# Changing a nanobody against a Halomicrobium thioredoxin family protein

The target was a thioredoxin family protein from Halomicrobium: MSVTLKDFYADWCGPCKTQDPILEELEEDWPDVDFEKVDVDEEQDVANEYQVRSLPTLVVENDDGVVERFVGVTQRDDLEEALQTAEA

The starting nanobody, numbered sequentially along its chain: QVQLQESGGGLVQAGGSLRLSCAKSGRTSSPYYMGWFRQAPGKEREFVAAITGSGDRTNYADSVKGRFTILRDKGMNTAYLQMNSLEPEDTAVYYCAAAVYDDNGLAVELFWGQGTQVTVSS

Backbone model:
């Protein structure tokens, strides 16, 4: 399974800055996962496709589609659980 | 529900000025962030300027720095975009945006206005 974590963010989003270090640490331990940052101000069609209305929004997906979606600052444990599910 | 209403758009000659206004209604809480975005025909919407709440921090796109100024009133329900030294490349639909904290403060919810046309003729 190809696993992607999409991080929908904007430069003006305060909670997104709280999320960033959590994702940076997670990425170090999950090198096979594609951590994709989606700037909602520049990639509006992608944000609309995923119906993003709040930031940050984190989407864990694999070849079968969306595994789990998180709205707001999300802690490492919840993200890892979703990543493990997406790899299975 | 939050509603945003833009006004102040129109036709102006290059070198001229316009002032856009955006009024927020529907909720009494002050937005965390208010800003302006624009979309020219055939292009993606781009960031123009934004102002944060209590900190009065402002950010500008490089293309408008020194020419545009974002302001908001003390009630934090109205934002203004003063646009000076307008160029034909500034022609676009200008959208107001607001970001409001959710109840937990862990996310900001985005709200958009309907847009106001600004046309700069040479």
């Amino acid at each position: 399974m190809s696993v992607t974590l999409k991080d929908f963010y904007a430069d003006w989003c305060g909670p997104c800055k709280t999320q960033d270090p959590i994702l940076e640490e997670l990425e170090e331990d999950w090198p096979d996962v594609d951590f994709e940052k989606v700037d909602v101000d520049e990639e509006q069609d992608v944000a609309n496709e995923y119906q993003v209305r709040s930031l940050p929004t984190l989407v864990v997906e694999n070849d079968d589609g969306v595994v789990e979606r998180f709205v707001g600052v999300t802690q490492r444990d919840d993200l890892e659980e979703a990543l493990q599910t997406a790899e299975a | 529900q939050v509603q945003l209403q833009e006004s102040g758009g129109g036709l102006v000659q290059a070198g001229g000025s316009l002032r856009l206004s955006c009024a927020k209604s529907g909720r009494t809480s002050s937005p965390y962030y208010m800003g302006w975005f624009r979309q020219a025909p055939g292009k993606e919407r781009e960031f123009v300027a934004a102002i944060t709440g209590s900190g009065d921090r402002t950010n500008y796109a490089d293309s408008v720095k020194g020419r545009f100024t974002i302001l908001r009133d003390k009630g934090m329900n109205t934002a203004y975009l003063q646009m000076n030294s307008l160029e034909p490349e500034d022609t676009a639909v200008y959208y107001c945006a607001a970001a409001v904290y959710d109840d937990n403060g862990l996310a900001v919810e985005l709200f958009w206005g309907q847009g106001t046309q600004v046309t700069v003729s040479s």

Every structure and binding effect here was computed rather than measured.

## CDR3 along the target's loops

The first step put proline in place of Leu106, glutamine in place of Glu109 and tyrosine in place of Leu110 in the binder's CDR3, and decreased its predicted affinity. Originally, Leu106 and Leu110 made backbone hydrogen bonds with target Val73 and Arg53, respectively, and Glu109 formed a salt bridge with that arginine. The variant could not be placed reliably. Proline has no backbone NH to donate, but no single change could be blamed.

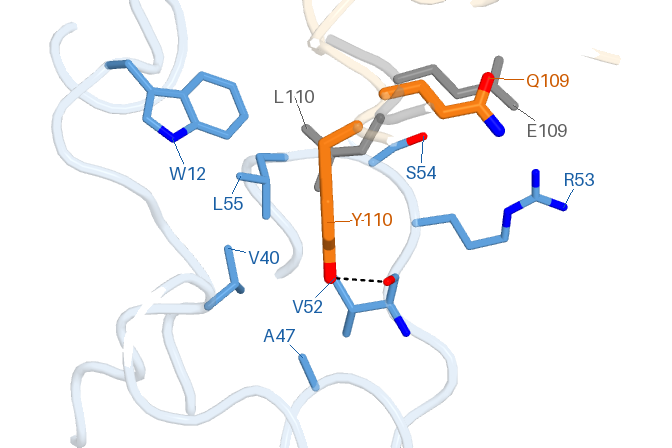
Tyrosine at 110 and glutamine at 109 near target Trp12, Arg53 and Leu55, with old side chains gray, new ones orange and target residues blue. The close-ups each come from a single predicted structure, whose polar contacts are dashed; only those that persist from model to model count as bonds in the text.

Next came serine in place of Leu110, and the predicted call was much weaker binding. The leucine had rested against target Trp12 and Leu55. No dependable complex emerged, plausibly because a small, polar serine could not cover that hydrophobic patch.

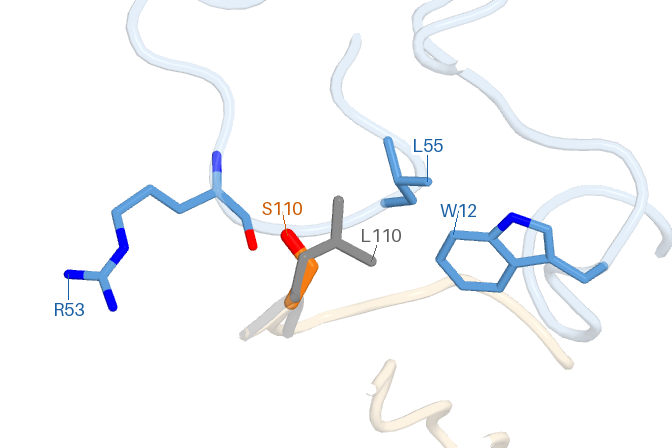
Serine at 110, overlaid on the earlier pose, near target Trp12, Arg53 and Leu55.

It seemed that tryptophan in place of Glu109 left predicted affinity far lower. The binding geometry became uncertain, but a bulky, neutral ring could not have replaced the charge pairing with target Arg53.

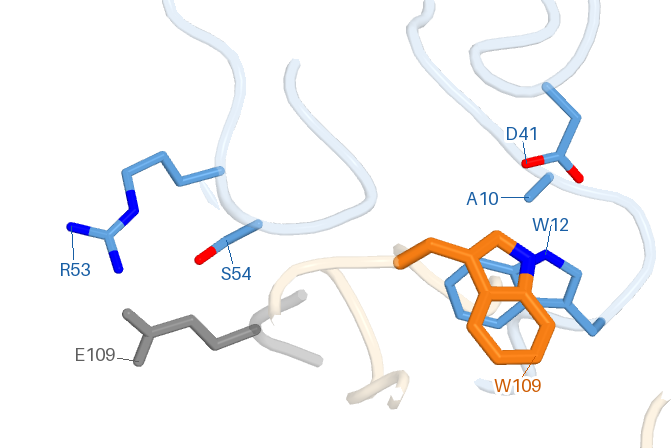
Tryptophan at 109, overlaid on the earlier pose, near target Arg53 and Ser54.

## Around target Trp12 and Pro15

Introducing isoleucine in place of both Tyr33 and Tyr101 sharply decreased predicted affinity. The binder's tyrosines had lain against target Trp12 and Pro15, respectively. Shorter, branched side chains may have matched those rings poorly, though there was no trustworthy structure to check.

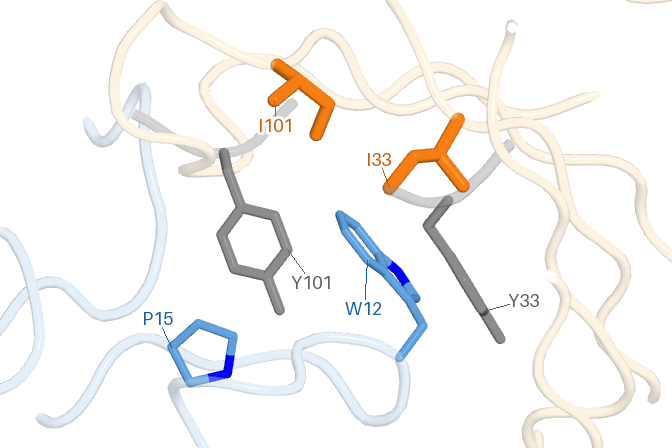
Isoleucines at 33 and 101 with target Trp12 and Pro15.

For aspartate in place of Asn104, asparagine in place of Leu106 and leucine in place of Val108, the predicted call was stronger binding, making this the best design so far. Position 104 had no lasting target contact either way. Asn106 kept the backbone bond to target Val73 but lost the packing there. Leu108 still lay against target Trp12, Cys13 and Pro15, while holding target Leu55 only through the backbone. Binder Leu110 gained contact with target Arg53, and binder Tyr32 lost its bond to target Gly14. Leucine's longer reach may have helped, but the changes were not separated.

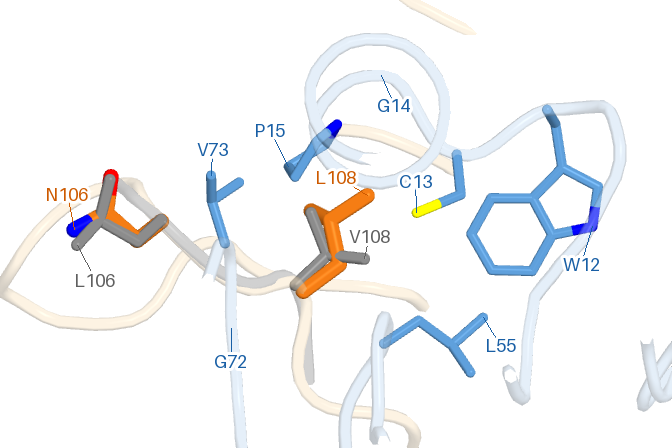
Leucine at 108 and asparagine at 106 near target Trp12, Cys13, Pro15, Leu55 and Val73.

On that background, phenylalanine in place of Tyr33 appeared to leave predicted affinity lower. The ring still met target Trp12, and binder Arg45 picked up a backbone hydrogen bond to target Gln44. These contacts did not explain why losing the hydroxyl hurt.

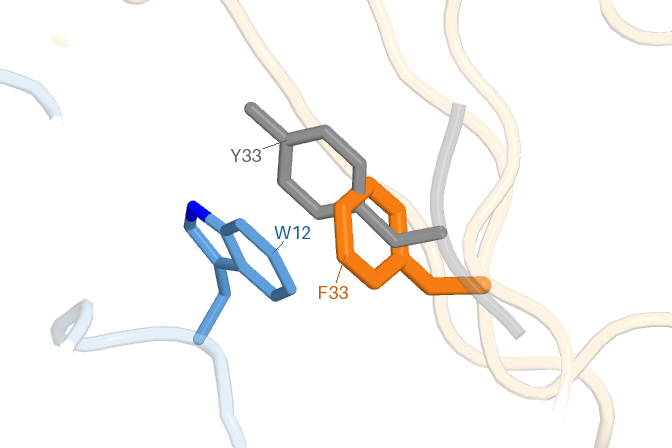
Phenylalanine at 33 beside target Trp12.

Introducing arginine in place of Tyr33 increased predicted affinity, and the change was carried forward. Arg33 kept the contact with target Trp12, whose backbone now bonded to binder Tyr32, and binder Arg45 again bonded to target Gln44. Arginine's flat, positive end can lie favorably on an indole ring, which might explain its advantage over both aromatics.

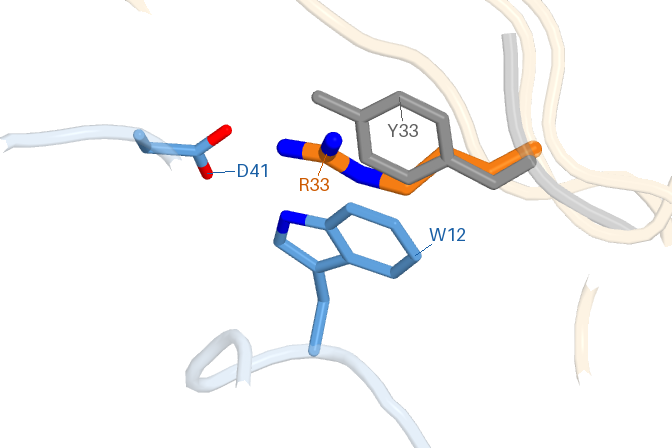
Arginine at 33 with target Trp12 and Asp41.

The next step was valine in place of Thr52, in CDR2, with a predicted call of essentially unchanged binding. Threonine had made no stable contact, and valine only grazed target Trp12. Binder Arg33 gained a salt bridge to target Asp41 and binder Phe37 reached target Gln44, while the Tyr32 hydrogen bond disappeared, perhaps an even trade. The change was set aside.

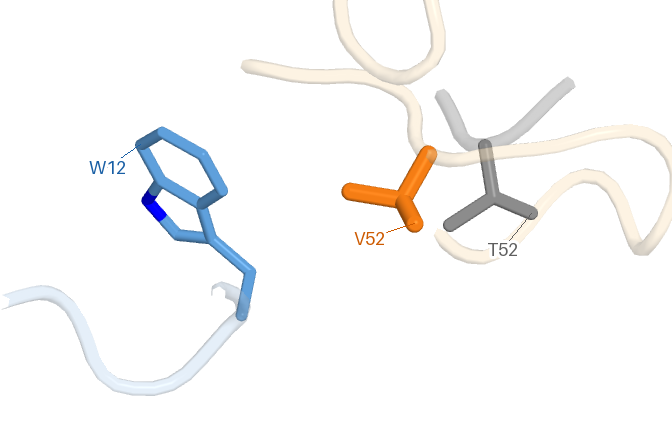
Valine at 52 near target Trp12.

It seemed that asparagine in place of Arg33, arginine in place of Tyr101 and isoleucine in place of Leu108 together left predicted affinity far lower. Arg101 still touched target Pro15, but binder positions 32, 33 and 108 all let go of target Trp12. New contacts with that tryptophan from binder Phe37 and Leu110 apparently did not compensate.

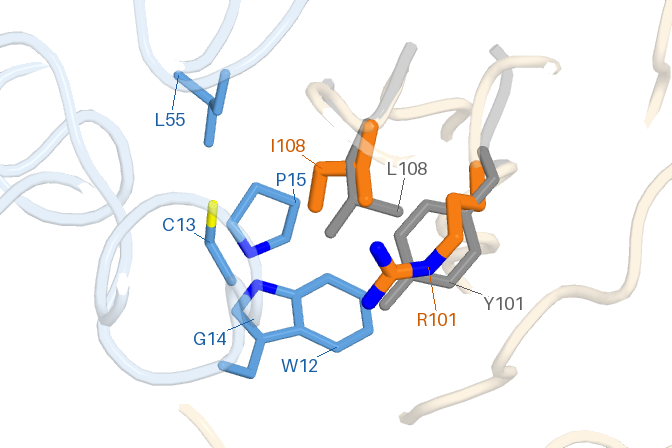
Isoleucine at 108 and arginine at 101 near target Trp12, Cys13 and Pro15.

Introducing aspartate in place of Tyr101 greatly decreased predicted affinity. The contact with target Pro15 vanished, although the binder's framework gained contacts with target Gln44 and Asp45. Aromatic faces pair well with proline rings, and a short carboxylate probably offered no comparable surface.

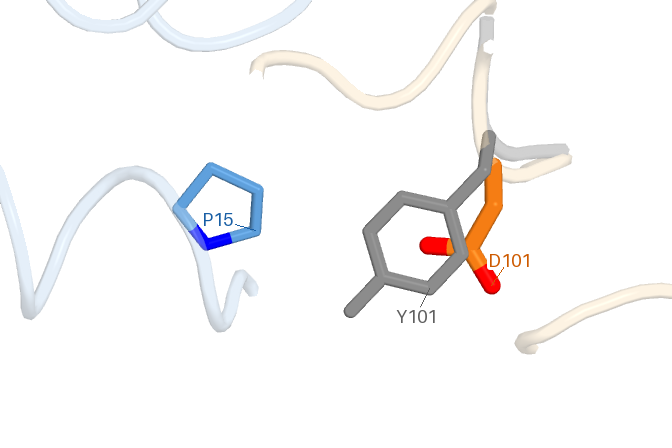
Aspartate at 101 with target Pro15.

With aspartate in place of Tyr101 plus leucine in place of Asn106, the predicted call was much weaker binding. Leu106 added packing against target Val73 to the existing backbone bond, but Asp101 again failed to engage target Pro15. Restoring the leucine did not appear to make up for the missing ring.

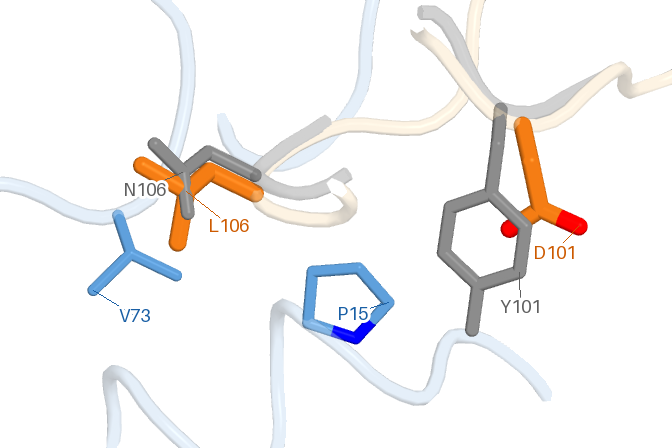
Leucine at 106 and aspartate at 101 with target Val73 and Pro15.

Phenylalanine in place of Leu108 with isoleucine in place of Leu110 seemed to leave predicted affinity far lower. The two leucines had covered target Trp12, Cys13, Pro15, Arg53 and Leu55 and made backbone bonds to the last two. With no convincing placement for the variant, disruption of that close fit remained an inference.

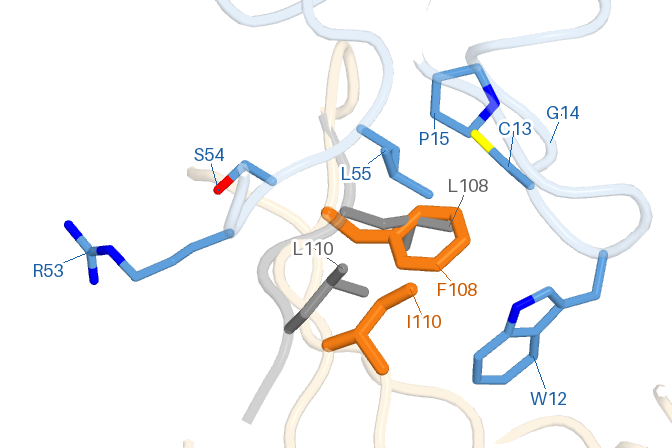
Phenylalanine at 108 and isoleucine at 110 near target Trp12, Pro15, Arg53 and Leu55.

Introducing phenylalanine in place of Leu108 alone also decreased predicted affinity steeply. It kept leucine's contacts, but binder Tyr32 and Arg33 came off target Trp12, while the framework found new contacts with target Trp12, Asp41 and Glu42. The larger ring may have fitted only by shifting the nanobody.

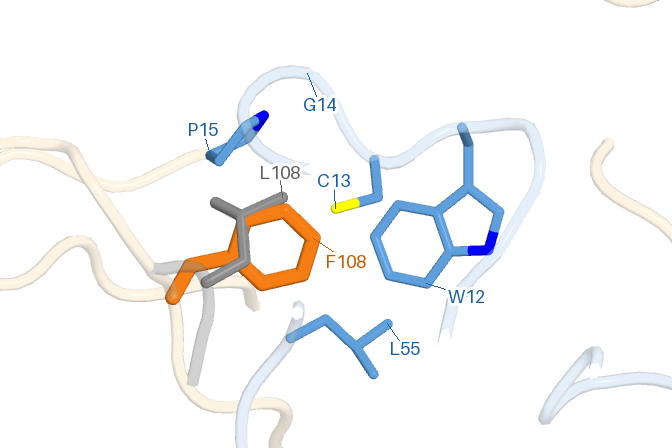
Phenylalanine at 108 among target Trp12, Cys13, Pro15 and Leu55.

## CDR2 and the neighboring loops

Then came glutamate in place of the binder's Gly55, and the predicted call was enhanced binding, giving a new best design so far. Neither residue consistently touched the target. Binder Phe37 took over from Arg45 in packing against target Gln44, and binder Tyr32 left target Trp12. The contacts offered no clear explanation for the gain.

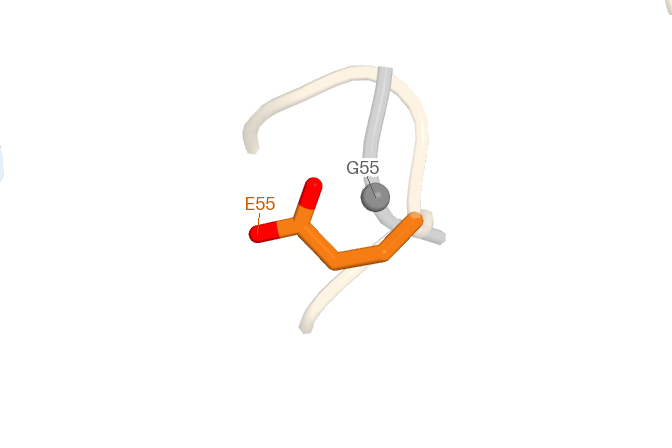
Glutamate at 55, with no target residue close enough to draw.

It seemed that threonine in place of Arg33 left predicted affinity much lower. Threonine still touched target Trp12, as binder Leu110 now did too. Contact alone was apparently insufficient, and arginine's length and charge probably mattered.

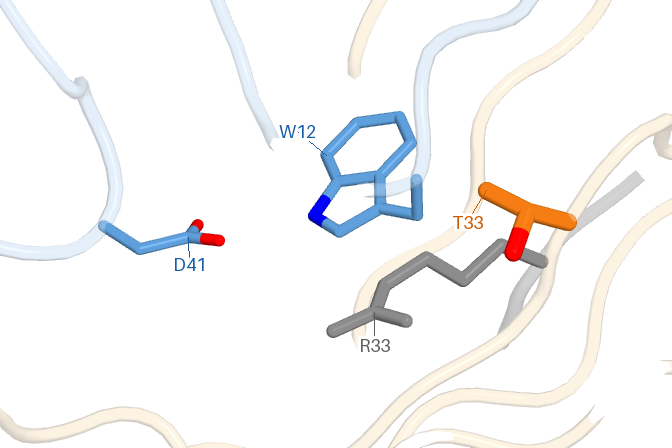
Threonine at 33 with target Trp12 and Asp41.

Introducing isoleucine in place of Leu108 greatly decreased predicted affinity. Leucine had nestled against target Trp12, Cys13 and Pro15, whereas its isomer yielded no reliable complex. Isoleucine branches closer to the backbone, as the original valine did, suggesting that shape mattered here beyond hydrophobicity.

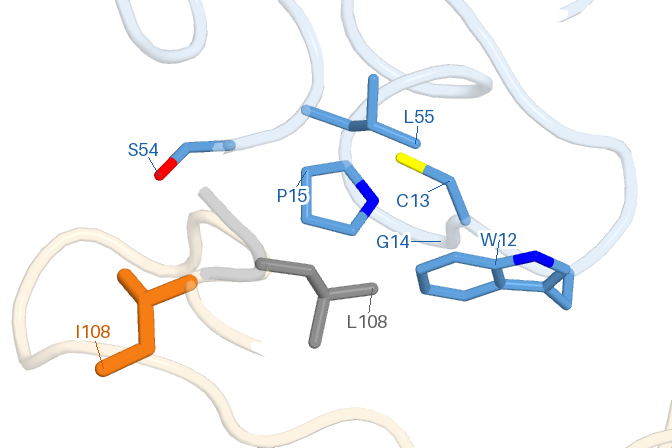
Isoleucine at 108 near target Trp12, Cys13, Pro15 and Leu55.

For threonine in place of Glu109, the predicted call was reduced binding. By now the glutamate only brushed target Arg53 and Ser54. Threonine made a hydrogen bond to that serine, and binder Arg33 paired with target Asp41, though binder Arg45 lost its backbone bond to target Gln44. Losing a negative charge near target Arg53 may have outweighed the additions.

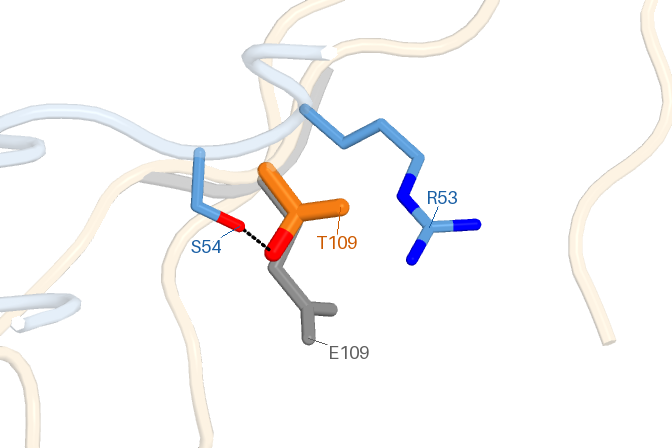
Threonine at 109 beside target Arg53 and Ser54.

Lysine in place of Ala99, in CDR3, appeared to leave predicted affinity far lower. Alanine's methyl group had sat against target Trp12. The variant had no credible bound arrangement, perhaps because a long, charged side chain found no room there.

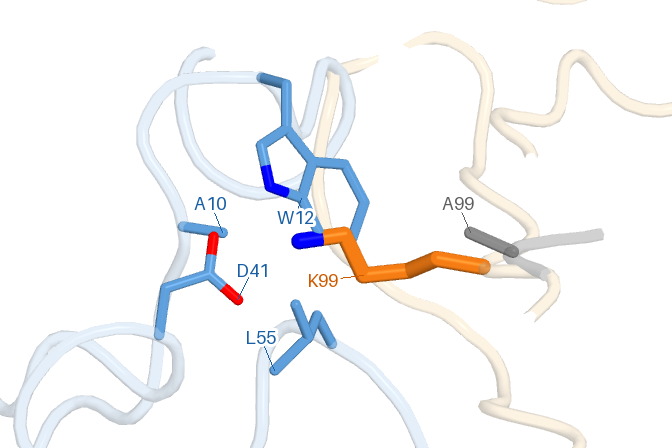
Lysine at 99, overlaid on the earlier pose, near target Trp12, Asp41 and Leu55.

Introducing valine in place of Thr52 with serine in place of Asp102 increased predicted affinity, and both were kept. Val52 settled against target Trp12, which threonine had only skimmed, while position 102 had no persistent contact before or after. Target Asp41 gained a salt bridge from binder Arg33 and packing from binder Phe37. Target Gln44 met binder Trp112 but lost its bond to binder Arg45. Fuller coverage of the target's tryptophan may have helped, but valine alone had been neutral on an earlier background, so neither change could take sole credit.

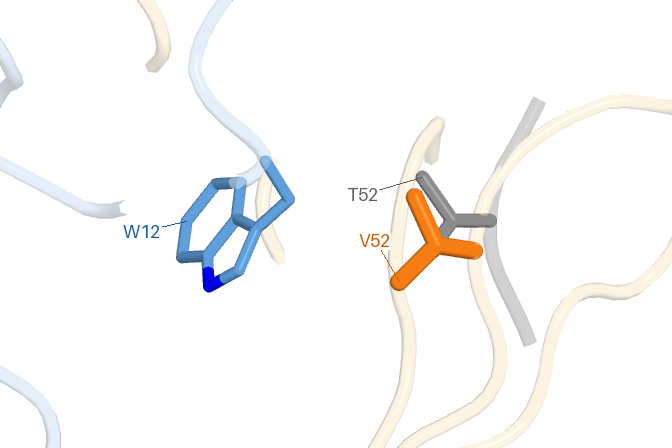
Valine at 52 beside target Trp12.

## The whole interface

The best design overall carried Arg33, Val52, Glu55, Ser102, Asp104, Asn106 and Leu108, and was predicted to bind far better than the starting nanobody.

Its sequence was: QVQLQESGGGLVQAGGSLRLSCAKSGRTSSPYRMGWFRQAPGKEREFVAAIVGSEDRTNYADSVKGRFTILRDKGMNTAYLQMNSLEPEDTAVYYCAAAVYSDDGNALELFWGQGTQVTVSS

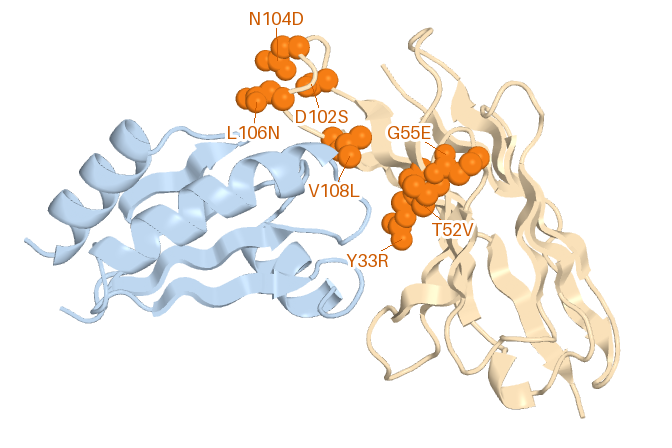
The final complex, with the target pale blue, the binder pale orange and side chains that differ from the start as orange spheres.

The predictions favored surrounding target Trp12 with arginine at binder position 33, a small alanine at 99 and leucine at 108, with valine at 52 alongside. In the confidently modelled final complex, that arginine also reached target Asp41. They favored tyrosine at 101 against target Pro15, leucine at 110 against target Arg53 and Leu55, and keeping glutamate at 109. Backbone hydrogen bonds from binder positions 106, 108 and 110 tied CDR3 to target Val73, Leu55 and Arg53, while framework Phe37 and Trp112 covered target Gln44.

The predictions argued against isoleucine or phenylalanine at 108, threonine or phenylalanine at 33, a long charged residue at 99, aspartate at 101 and a small polar residue at 110. They rewarded the right shape and charge at these central positions more consistently than extra contacts elsewhere.